User: What chemical problem does this site on 2,4-dihydroxyhept-2-ene-1,7-dioic acid aldolase, from Pseudomonadota, pose for a nanobody?

Target: MLQSKAVVTTEHASKYLQQLCKHFAHKVSVDYDAARGKVDFPFGDCIMRADEAALTIECSAKTDEELARAQNVIDDHLTRFAWREKPEIAWQA

Starting nanobody: QVQLQESGGGLVQAGGSLRLSCAVSGIKVKDNINYWYRQAPGKQRELVAIIDEDNDIDYADSAKGRFTISRDNTKNTVYLQMDNLKPEDTAVYYCNADDIFGDYWGQGTQVTVSS

The two are predicted to dock like this:
């Protein structure tokens, strides 16, 4: 299993976590509340945690291609939800 | 096969109104986030309006108070009502539907606002 983690500095972490999980729950299995979420994509899993200072996202997948796909889905949606703030999203292994 | 087709653009005098339509097939507008973007020549594409699956709506500052996004789930169509148009609103307007696994764009409709 390949893993990657992003820590997004924001005061709106819980809002973004819930927006992401609410949207993804229309198509995939999601378990979430205001502080944590787990999203089961066909190509990998993403676990999210929110506190007052950061949104932490950890994705895992079997291959580099599937991991990149999970990262791209997160990047695209978080960027769209956070379009006013435009936080930096940086993925690390 | 997912298709988005914009219509309702055209030439209008400043202060006028237009209603853009985005007819969607292959996916349901109620299950997706729907956006309107616009792009003027030589400029980057910019967000205009958002309506999410729960009908929560947001607007770019340039559109607030003048533009209204809506959708009709029965007709599977997204709308942009544009009032009090200004020459700076001149652009190609694109609708977008965000399916988690796909990102779908229309071909665009030209809006030209004369002074």
């Amino acid at each position: 299993m390949l893993q990657s983690k992003a820590v997004v500095t924001t005061e709106h972490a819980s809002k973004y976590l819930q927006q992401l999980c609410k949207h993804f729950a229309h198509k995939v299995s999601v378990d979430y509340d205001a502080a944590r979420g787990k999203v089961d994509f066909p190509f990998g899993d993403c676990i999210m945690r929110a506190d007052e200072a950061a949104l932490t996202i950890e994705c895992s997948a079997k291959t580099d291609e599937e991991l990149a796909r999970a990262q791209n889905v997160i990047d695209d949606h978080l960027t769209r939800f956070a379009w006013r703030e435009k936080p930096e999203i940086a993925w690390q292994a | 096969q997912v298709q988005l087709q914009e219509s309702g653009g055209g030439l209008v005098q400043a202060g006028g109104s237009l209603r853009l339509s985005c007819a969607v097939s292959g996916i349901k507008v109620k299950d997706n986030i729907n956006y309107w973007y616009r792009q003027a020549p030589g400029k980057q594409r910019e967000l205009v309006a958002i309506i999410d699956e729960d009908n929560d709506i947001d607007y770019a500052d340039s559109a607030k108070g003048r533009f209204t996004i809506s959708r009709d789930n029965t007709k599977n169509t997204v709308y942009l009502q544009m009032d009090n148009l200004k020459p700076e609103d001149t652009a190609v307007y694109y609708c977008n539907a965000d399916d988690i696994f796909g990102d779908y764009w229309g071909q665009g409709t030209q809006v030209t606002v004369s002074s």

Advisor: The largely helical site mixes positive charges with histidines and hydrophobic side chains, so a binder must cover oily surface without stranding polar groups away from water. The target presents Lys22, Lys27, Arg80 and Arg84 alongside His23, His26, His77 and several other aromatic rings.

All structures and binding effects here are predictions, and none of these nanobodies has been made or assayed. Numbering is sequential along each chain, not by an antibody scheme.

User: The first candidate changes the binder's tyrosine 35 to arginine and isoleucine 57 to threonine. How does it fare?

Advisor: It is superior by the score and becomes the current lead. In CDR1, Arg35 rests against the target's Arg80 as tyrosine does, despite their like charges. Position 57 in CDR2 makes no lasting contact either way. Elsewhere, the binder's Asp98 gains a hydrogen bond to target His23, while links to target Arg80 and Arg84 are lost. These contacts do not clearly explain the gain.

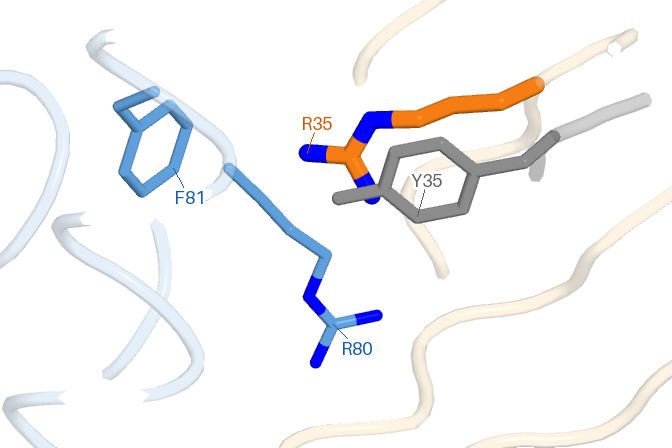
Tyrosine 35 to arginine beside target Arg80 and Phe81, with the old side chain gray, the new one orange and target residues blue. The close-ups each come from a single predicted structure, whose polar contacts are dashed; the discussion ignores those that don't recur across predictions.

User: What about aspartate 58 to tyrosine with isoleucine 100 to asparagine?

Advisor: The pair is predicted to be severely damaging, and no reliable complex emerges. In the current lead, Asp58 in CDR2 forms a salt bridge with target Arg84, and Ile100 in CDR3 lies against target His23, Phe24, His26 and Lys27. Losing either the charge or the hydrophobic cover could be responsible.

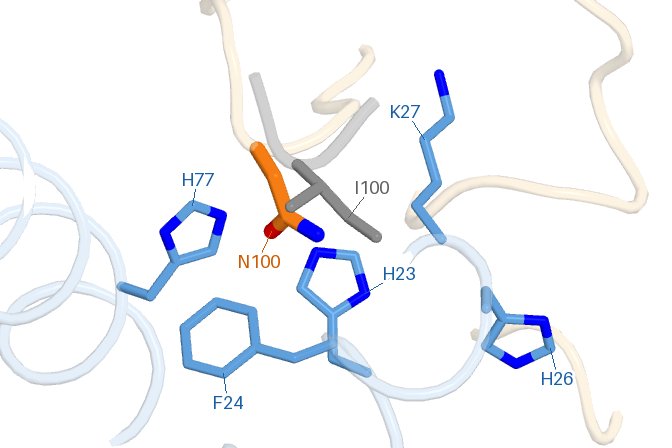
Isoleucine 100 to asparagine, overlaid on the earlier pose, near target His23, Phe24 and Lys27.

User: And arginine 35 to glutamine with isoleucine 100 to tyrosine?

Advisor: This candidate is far inferior by the score. Gln35 hydrogen bonds to target Arg80, while Tyr100 leaves the target's His23 and His26 and reaches Val28, Phe41, Pro42 and Phe43. The binder's Asp98 also loses hold of His23. The larger ring may displace CDR3, though neither change is isolated.

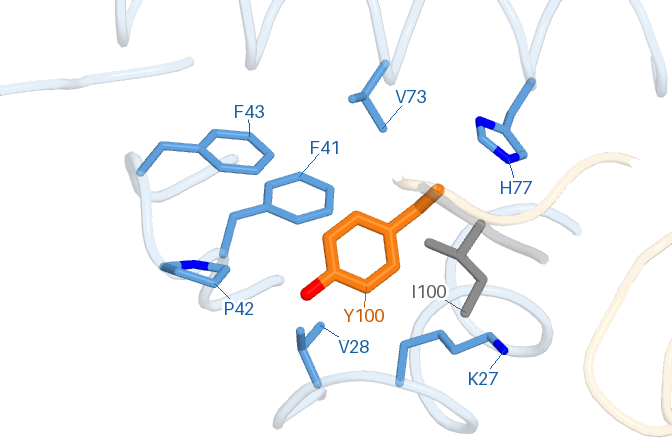
Isoleucine 100 to tyrosine, with target Lys27, Val28, Phe41, Pro42 and Phe43.

User: What follows from glutamate 53 to histidine and aspartate 99 to alanine?

Advisor: Together they are predicted to be advantageous, and both join the current lead. In CDR2, His53 keeps glutamate's hydrogen bond to target His23, adds one to His26 and lies against both rings. Ala99 in CDR3 gives up a salt bridge and only grazes target Lys27. A closer fit against the histidines may outweigh that loss.

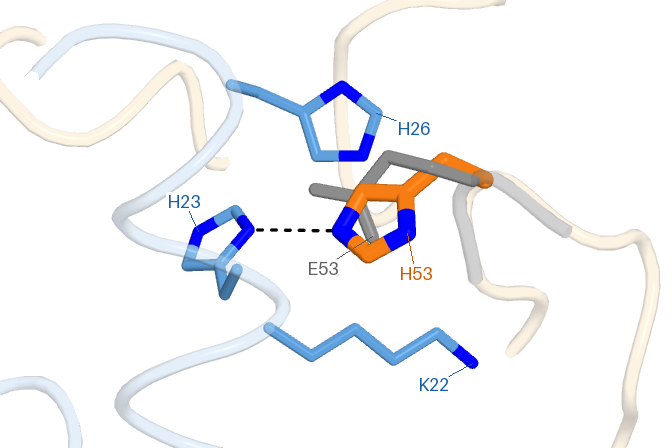
Glutamate 53 to histidine, with target Lys22, His23 and His26.

User: Suppose the only change is arginine 35 to tyrosine.

Advisor: The reversal is predicted to be tolerated, with no real gain, so the current lead keeps arginine. Tyrosine still leans on target Arg80, which gains hydrogen bonds from the binder's Tyr37 and Asn96 but loses its salt bridge to Asp98. Arginine therefore seems to offer nothing special in this setting.

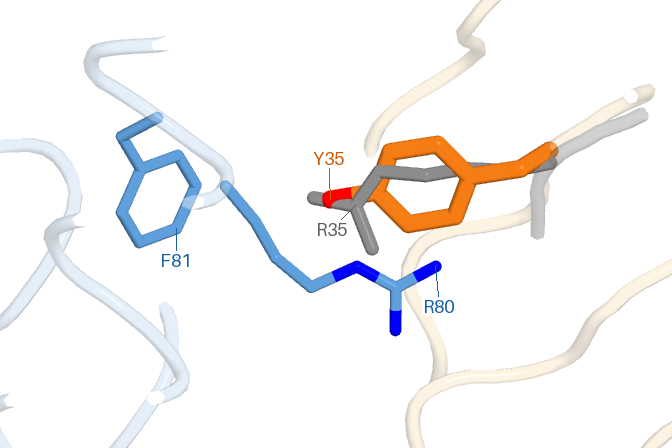
Arginine 35 to tyrosine, with target Arg80 and Phe81.

User: How about isoleucine 33 to leucine and aspartate 98 to glycine?

Advisor: They are predicted to destabilize the complex greatly, leaving its arrangement uncertain. In the current lead, Ile33 in CDR1 touches target His23 and Phe81, while Asp98 in CDR3 hydrogen bonds to target His23 and His77 and pairs with Arg80. Glycine cannot supply that network, and leucine branches differently from isoleucine, so both may contribute.

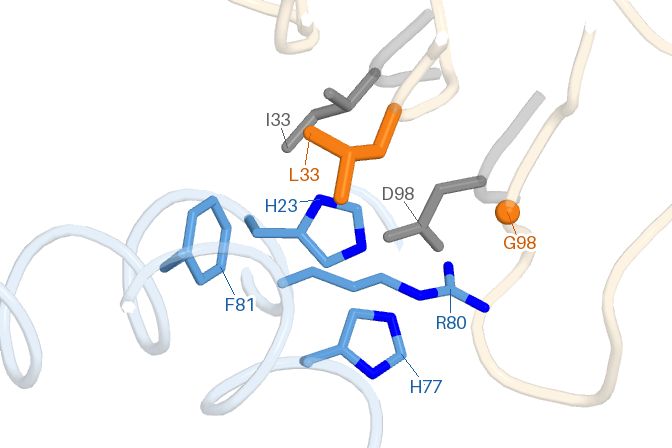
Aspartate 98 to glycine and isoleucine 33 to leucine, with target His23, His77, Arg80 and Phe81.

User: What do isoleucine 33 to threonine and histidine 53 to serine do?

Advisor: By the score, the result is far inferior. Thr33 trades packing against target His23 and Phe81 for a hydrogen bond to His23, and Ser53 reaches only target His26. Small polar side chains probably cover these rings too poorly for hydrogen bonds to compensate.

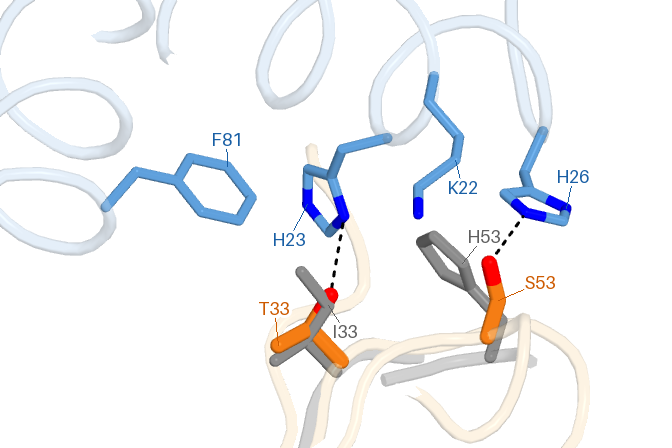
Histidine 53 to serine and isoleucine 33 to threonine, with target His23, His26 and Phe81.

User: And arginine 35 to leucine with aspartate 98 to leucine?

Advisor: This combination is predicted to be damaging. Leu35 stays against target Arg80 without the like charge. Leu98 touches target Asp76, His77 and Arg80, but a hydrocarbon cannot make aspartate's hydrogen bonds or salt bridge, which is a plausible cost.

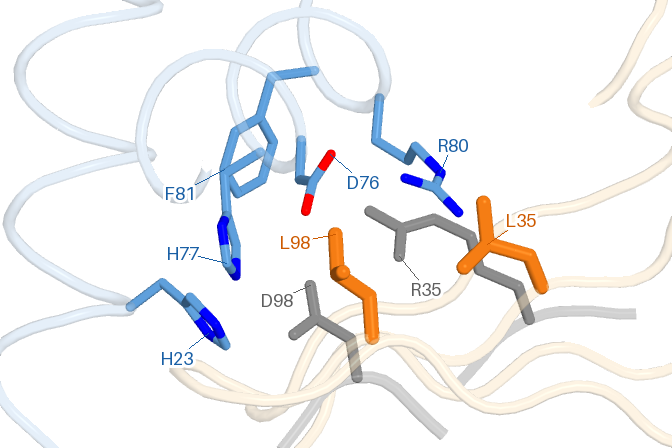
Aspartate 98 to leucine and arginine 35 to leucine, with target His23, Asp76, His77 and Arg80.

User: What about isoleucine 100 to valine?

Advisor: Valine is predicted to stabilize the complex and is carried into the current lead. One carbon smaller, it keeps contact with target His23, Phe24 and Lys27 but no longer meets His26. It may preserve the branched hydrophobic shape while fitting more easily.

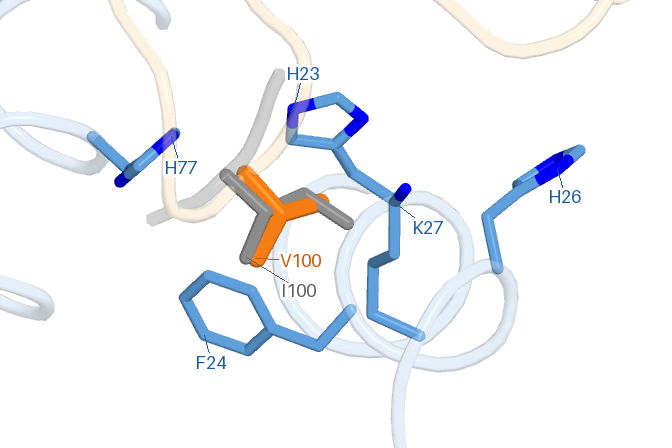
Isoleucine 100 to valine, with target His23, Phe24, His26 and Lys27.

User: How does aspartate 54 to tryptophan compare?

Advisor: It is inferior by the score. This CDR2 position swaps a salt bridge with target Lys22 for packing against it, and the binder's Asp52 loses its own bridge to that lysine. The ring apparently does not repay both losses.

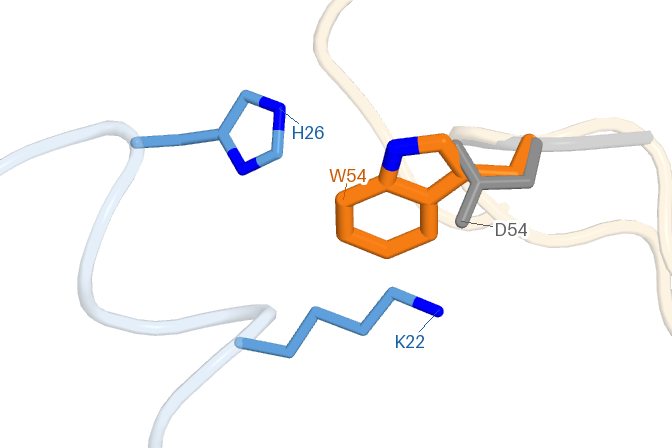
Aspartate 54 to tryptophan, with target Lys22 and His26.

User: And aspartate 52 to threonine with aspartate 98 to valine?

Advisor: These changes are predicted to be very damaging. Thr52 in CDR2 gives up target Lys22 and only brushes Gln19 and Phe81. Val98 touches target Arg80 but loses the salt bridge and both histidine hydrogen bonds. Little seems to replace the lost polar interactions.

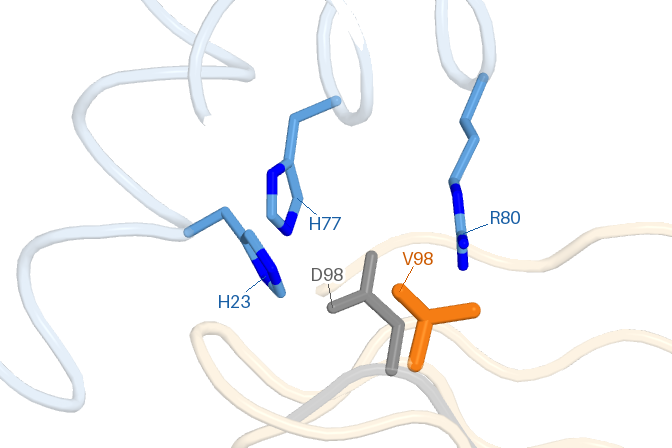
Aspartate 98 to valine, with target His23, His77 and Arg80.

User: What happens with aspartate 54 to glycine?

Advisor: Glycine is predicted to be tolerated, scoring about level, and the current lead stands. The salt bridge from position 54 to target Lys22 disappears with no steady contact in its place. That bridge looks dispensable, perhaps because the binder's Asp52 still pairs with the lysine.

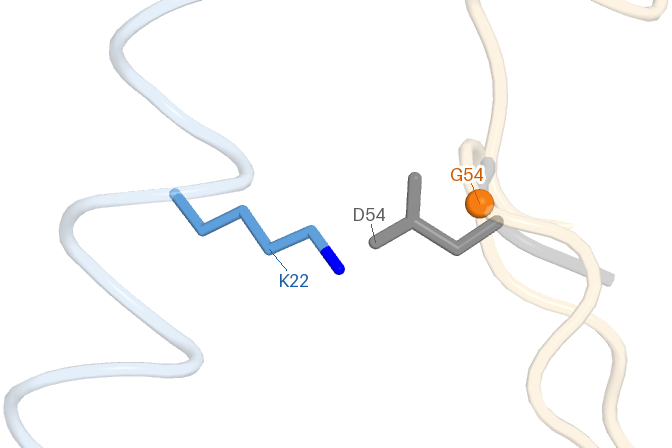
Aspartate 54 to glycine, with target Lys22.

User: What about aspartate 52 to tryptophan together with aspartate 54 to tryptophan?

Advisor: This candidate is neither superior nor inferior by the score, and is not carried forward. Both bridges to target Lys22 go, but Trp52 lies against target Gln19 and Phe81, and Trp54 against Gln19 and Lys22. Since Trp54 alone scores worse, the added packing from Trp52 may make up the difference.

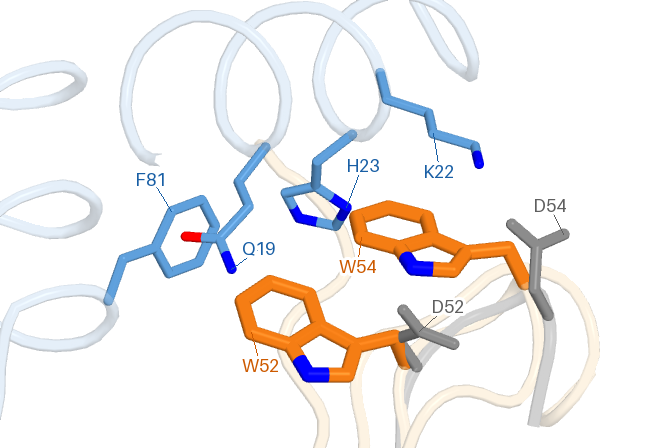
Aspartates 52 and 54 to tryptophan, with target Gln19, Lys22 and Phe81.

User: And arginine 35 to tryptophan?

Advisor: Here tryptophan is predicted to destabilize the complex. It keeps contact with target Arg80 and removes the like charge, and the binder's Tyr37 gains a hydrogen bond to that arginine. The contacts leave the decline unexplained, although the ring may be too bulky.

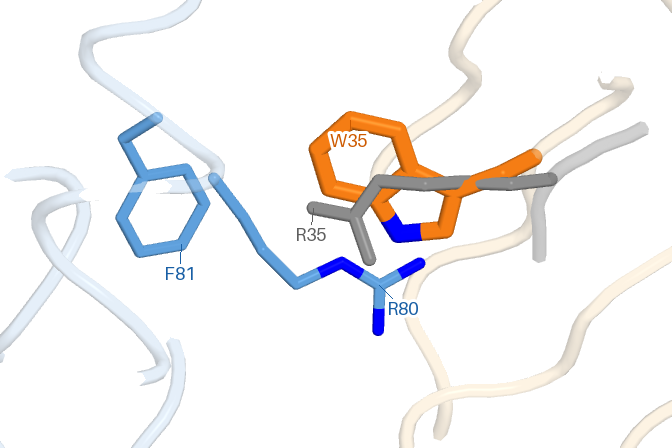
Arginine 35 to tryptophan, with target Arg80 and Phe81.

User: How do arginine 35 to aspartate and valine 100 to tyrosine fare?

Advisor: They are far inferior by the score, with no dependable placement on the target. Aspartate could in principle pair with target Arg80, but tyrosine puts a large ring where valine fits against target His23, Phe24 and Lys27. Both candidates with Tyr100 fare badly, which casts suspicion on it without isolating it.

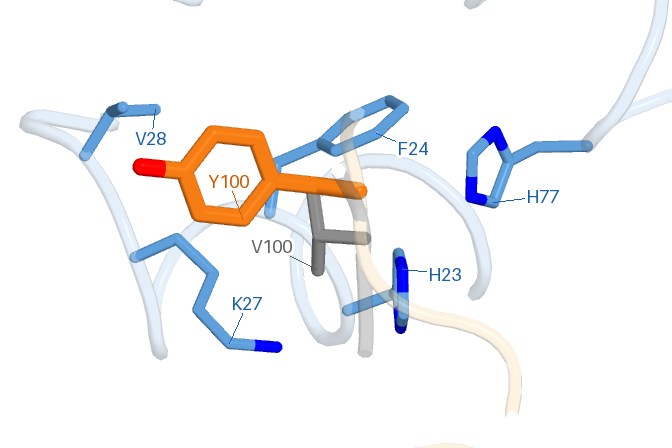
Valine 100 to tyrosine, with target His23, Phe24, Lys27 and Val28.

User: What of phenylalanine 101 to arginine and aspartate 103 to isoleucine?

Advisor: This CDR3 pair is predicted to be severely damaging, and its contacts cannot be assigned with confidence. In the current lead, Phe101 covers a mostly hydrophobic target patch of Lys27, Val28, Phe41, Pro42, Phe43 and Val73, while Asp103 pairs with target Arg80. Placing a charge by the oily patch and a hydrocarbon by the charge probably suits neither.

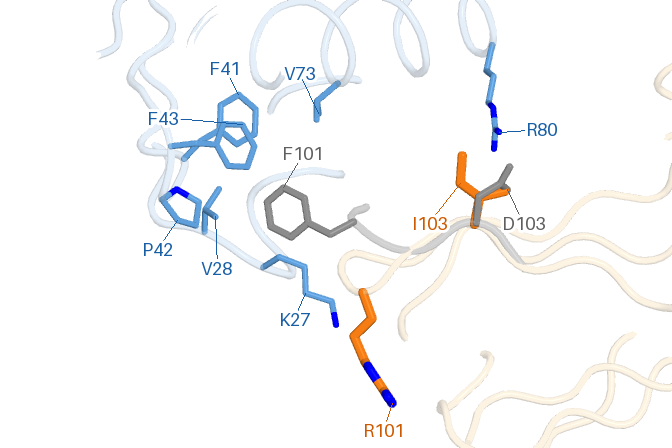
Phenylalanine 101 to arginine and aspartate 103 to isoleucine, overlaid on the earlier pose, near target Val28, Phe41, Phe43 and Arg80.

User: And aspartate 98 to leucine by itself?

Advisor: It is predicted to destabilize the complex greatly. Leucine still touches target His77 and Arg80, but the side-chain hydrogen bonds to His23 and His77 and the salt bridge to Arg80 vanish. As a lone change, it is the clearest sign that this spot favors the carboxylate's polar network over hydrophobic contact.

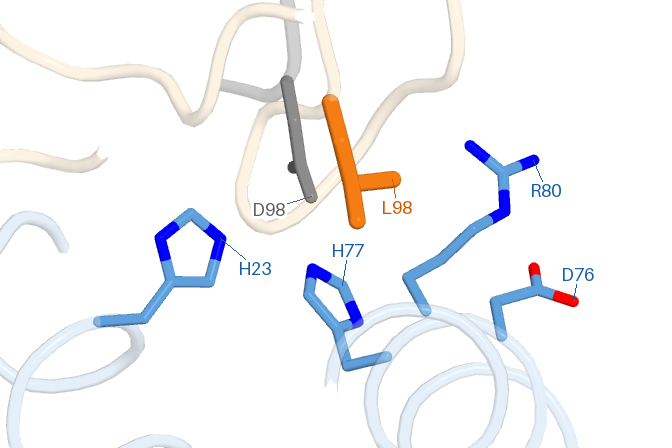
Aspartate 98 to leucine, with target His23, Asp76, His77 and Arg80.

User: What about histidine 53 to leucine with aspartate 58 to phenylalanine?

Advisor: The candidate is far inferior by the score and has no trustworthy bound arrangement. Leucine cannot keep histidine's hydrogen bond to target His23, nor phenylalanine the salt bridge to target Arg84. Either loss might account for the result.

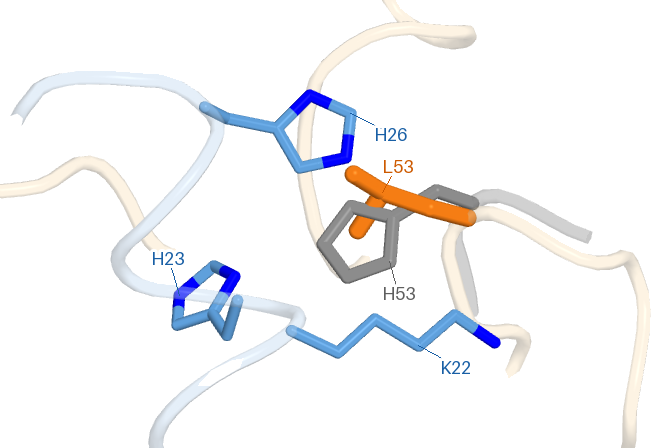
Histidine 53 to leucine, overlaid on the earlier pose, near target Lys22, His23 and His26.

User: Which design is best overall, and what does this target want from a binder?

Advisor: The best is the current lead: QVQLQESGGGLVQAGGSLRLSCAVSGIKVKDNINRWYRQAPGKQRELVAIIDHDNDTDYADSAKGRFTISRDNTKNTVYLQMDNLKPEDTAVYYCNADAVFGDYWGQGTQVTVSS

It carries tyrosine 35 to arginine, glutamate 53 to histidine, isoleucine 57 to threonine, aspartate 99 to alanine and isoleucine 100 to valine. It is far superior to the start by the score, and its interface is predicted with confidence.

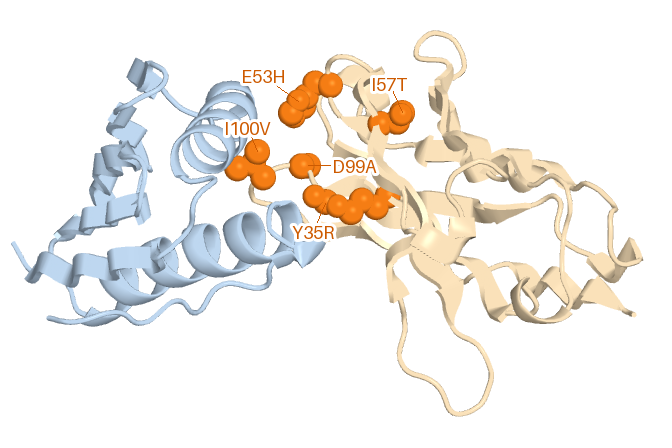
The final complex, with the target pale blue, the binder pale orange and side chains that differ from the start as orange spheres.

The predictions favor a CDR3 with aspartate at 98, linking target His23, His77 and Arg80, and a compact hydrophobic valine at 100. Evidence from paired changes, which is less certain, supports keeping Phe101 on the hydrophobic patch, Ile33 and His53 against the target's rings, and Asp58 and Asp103 opposite target Arg84 and Arg80 respectively.

The binder has more freedom near target Lys22, where glycine at 54 or tryptophans at both 52 and 54 are tolerated, and at position 35, where arginine and tyrosine score alike. The predictions disfavor tryptophan at 35 or at 54 alone, and especially a hydrophobic side chain at 98. Tyrosine or asparagine at 100 is probably also best avoided.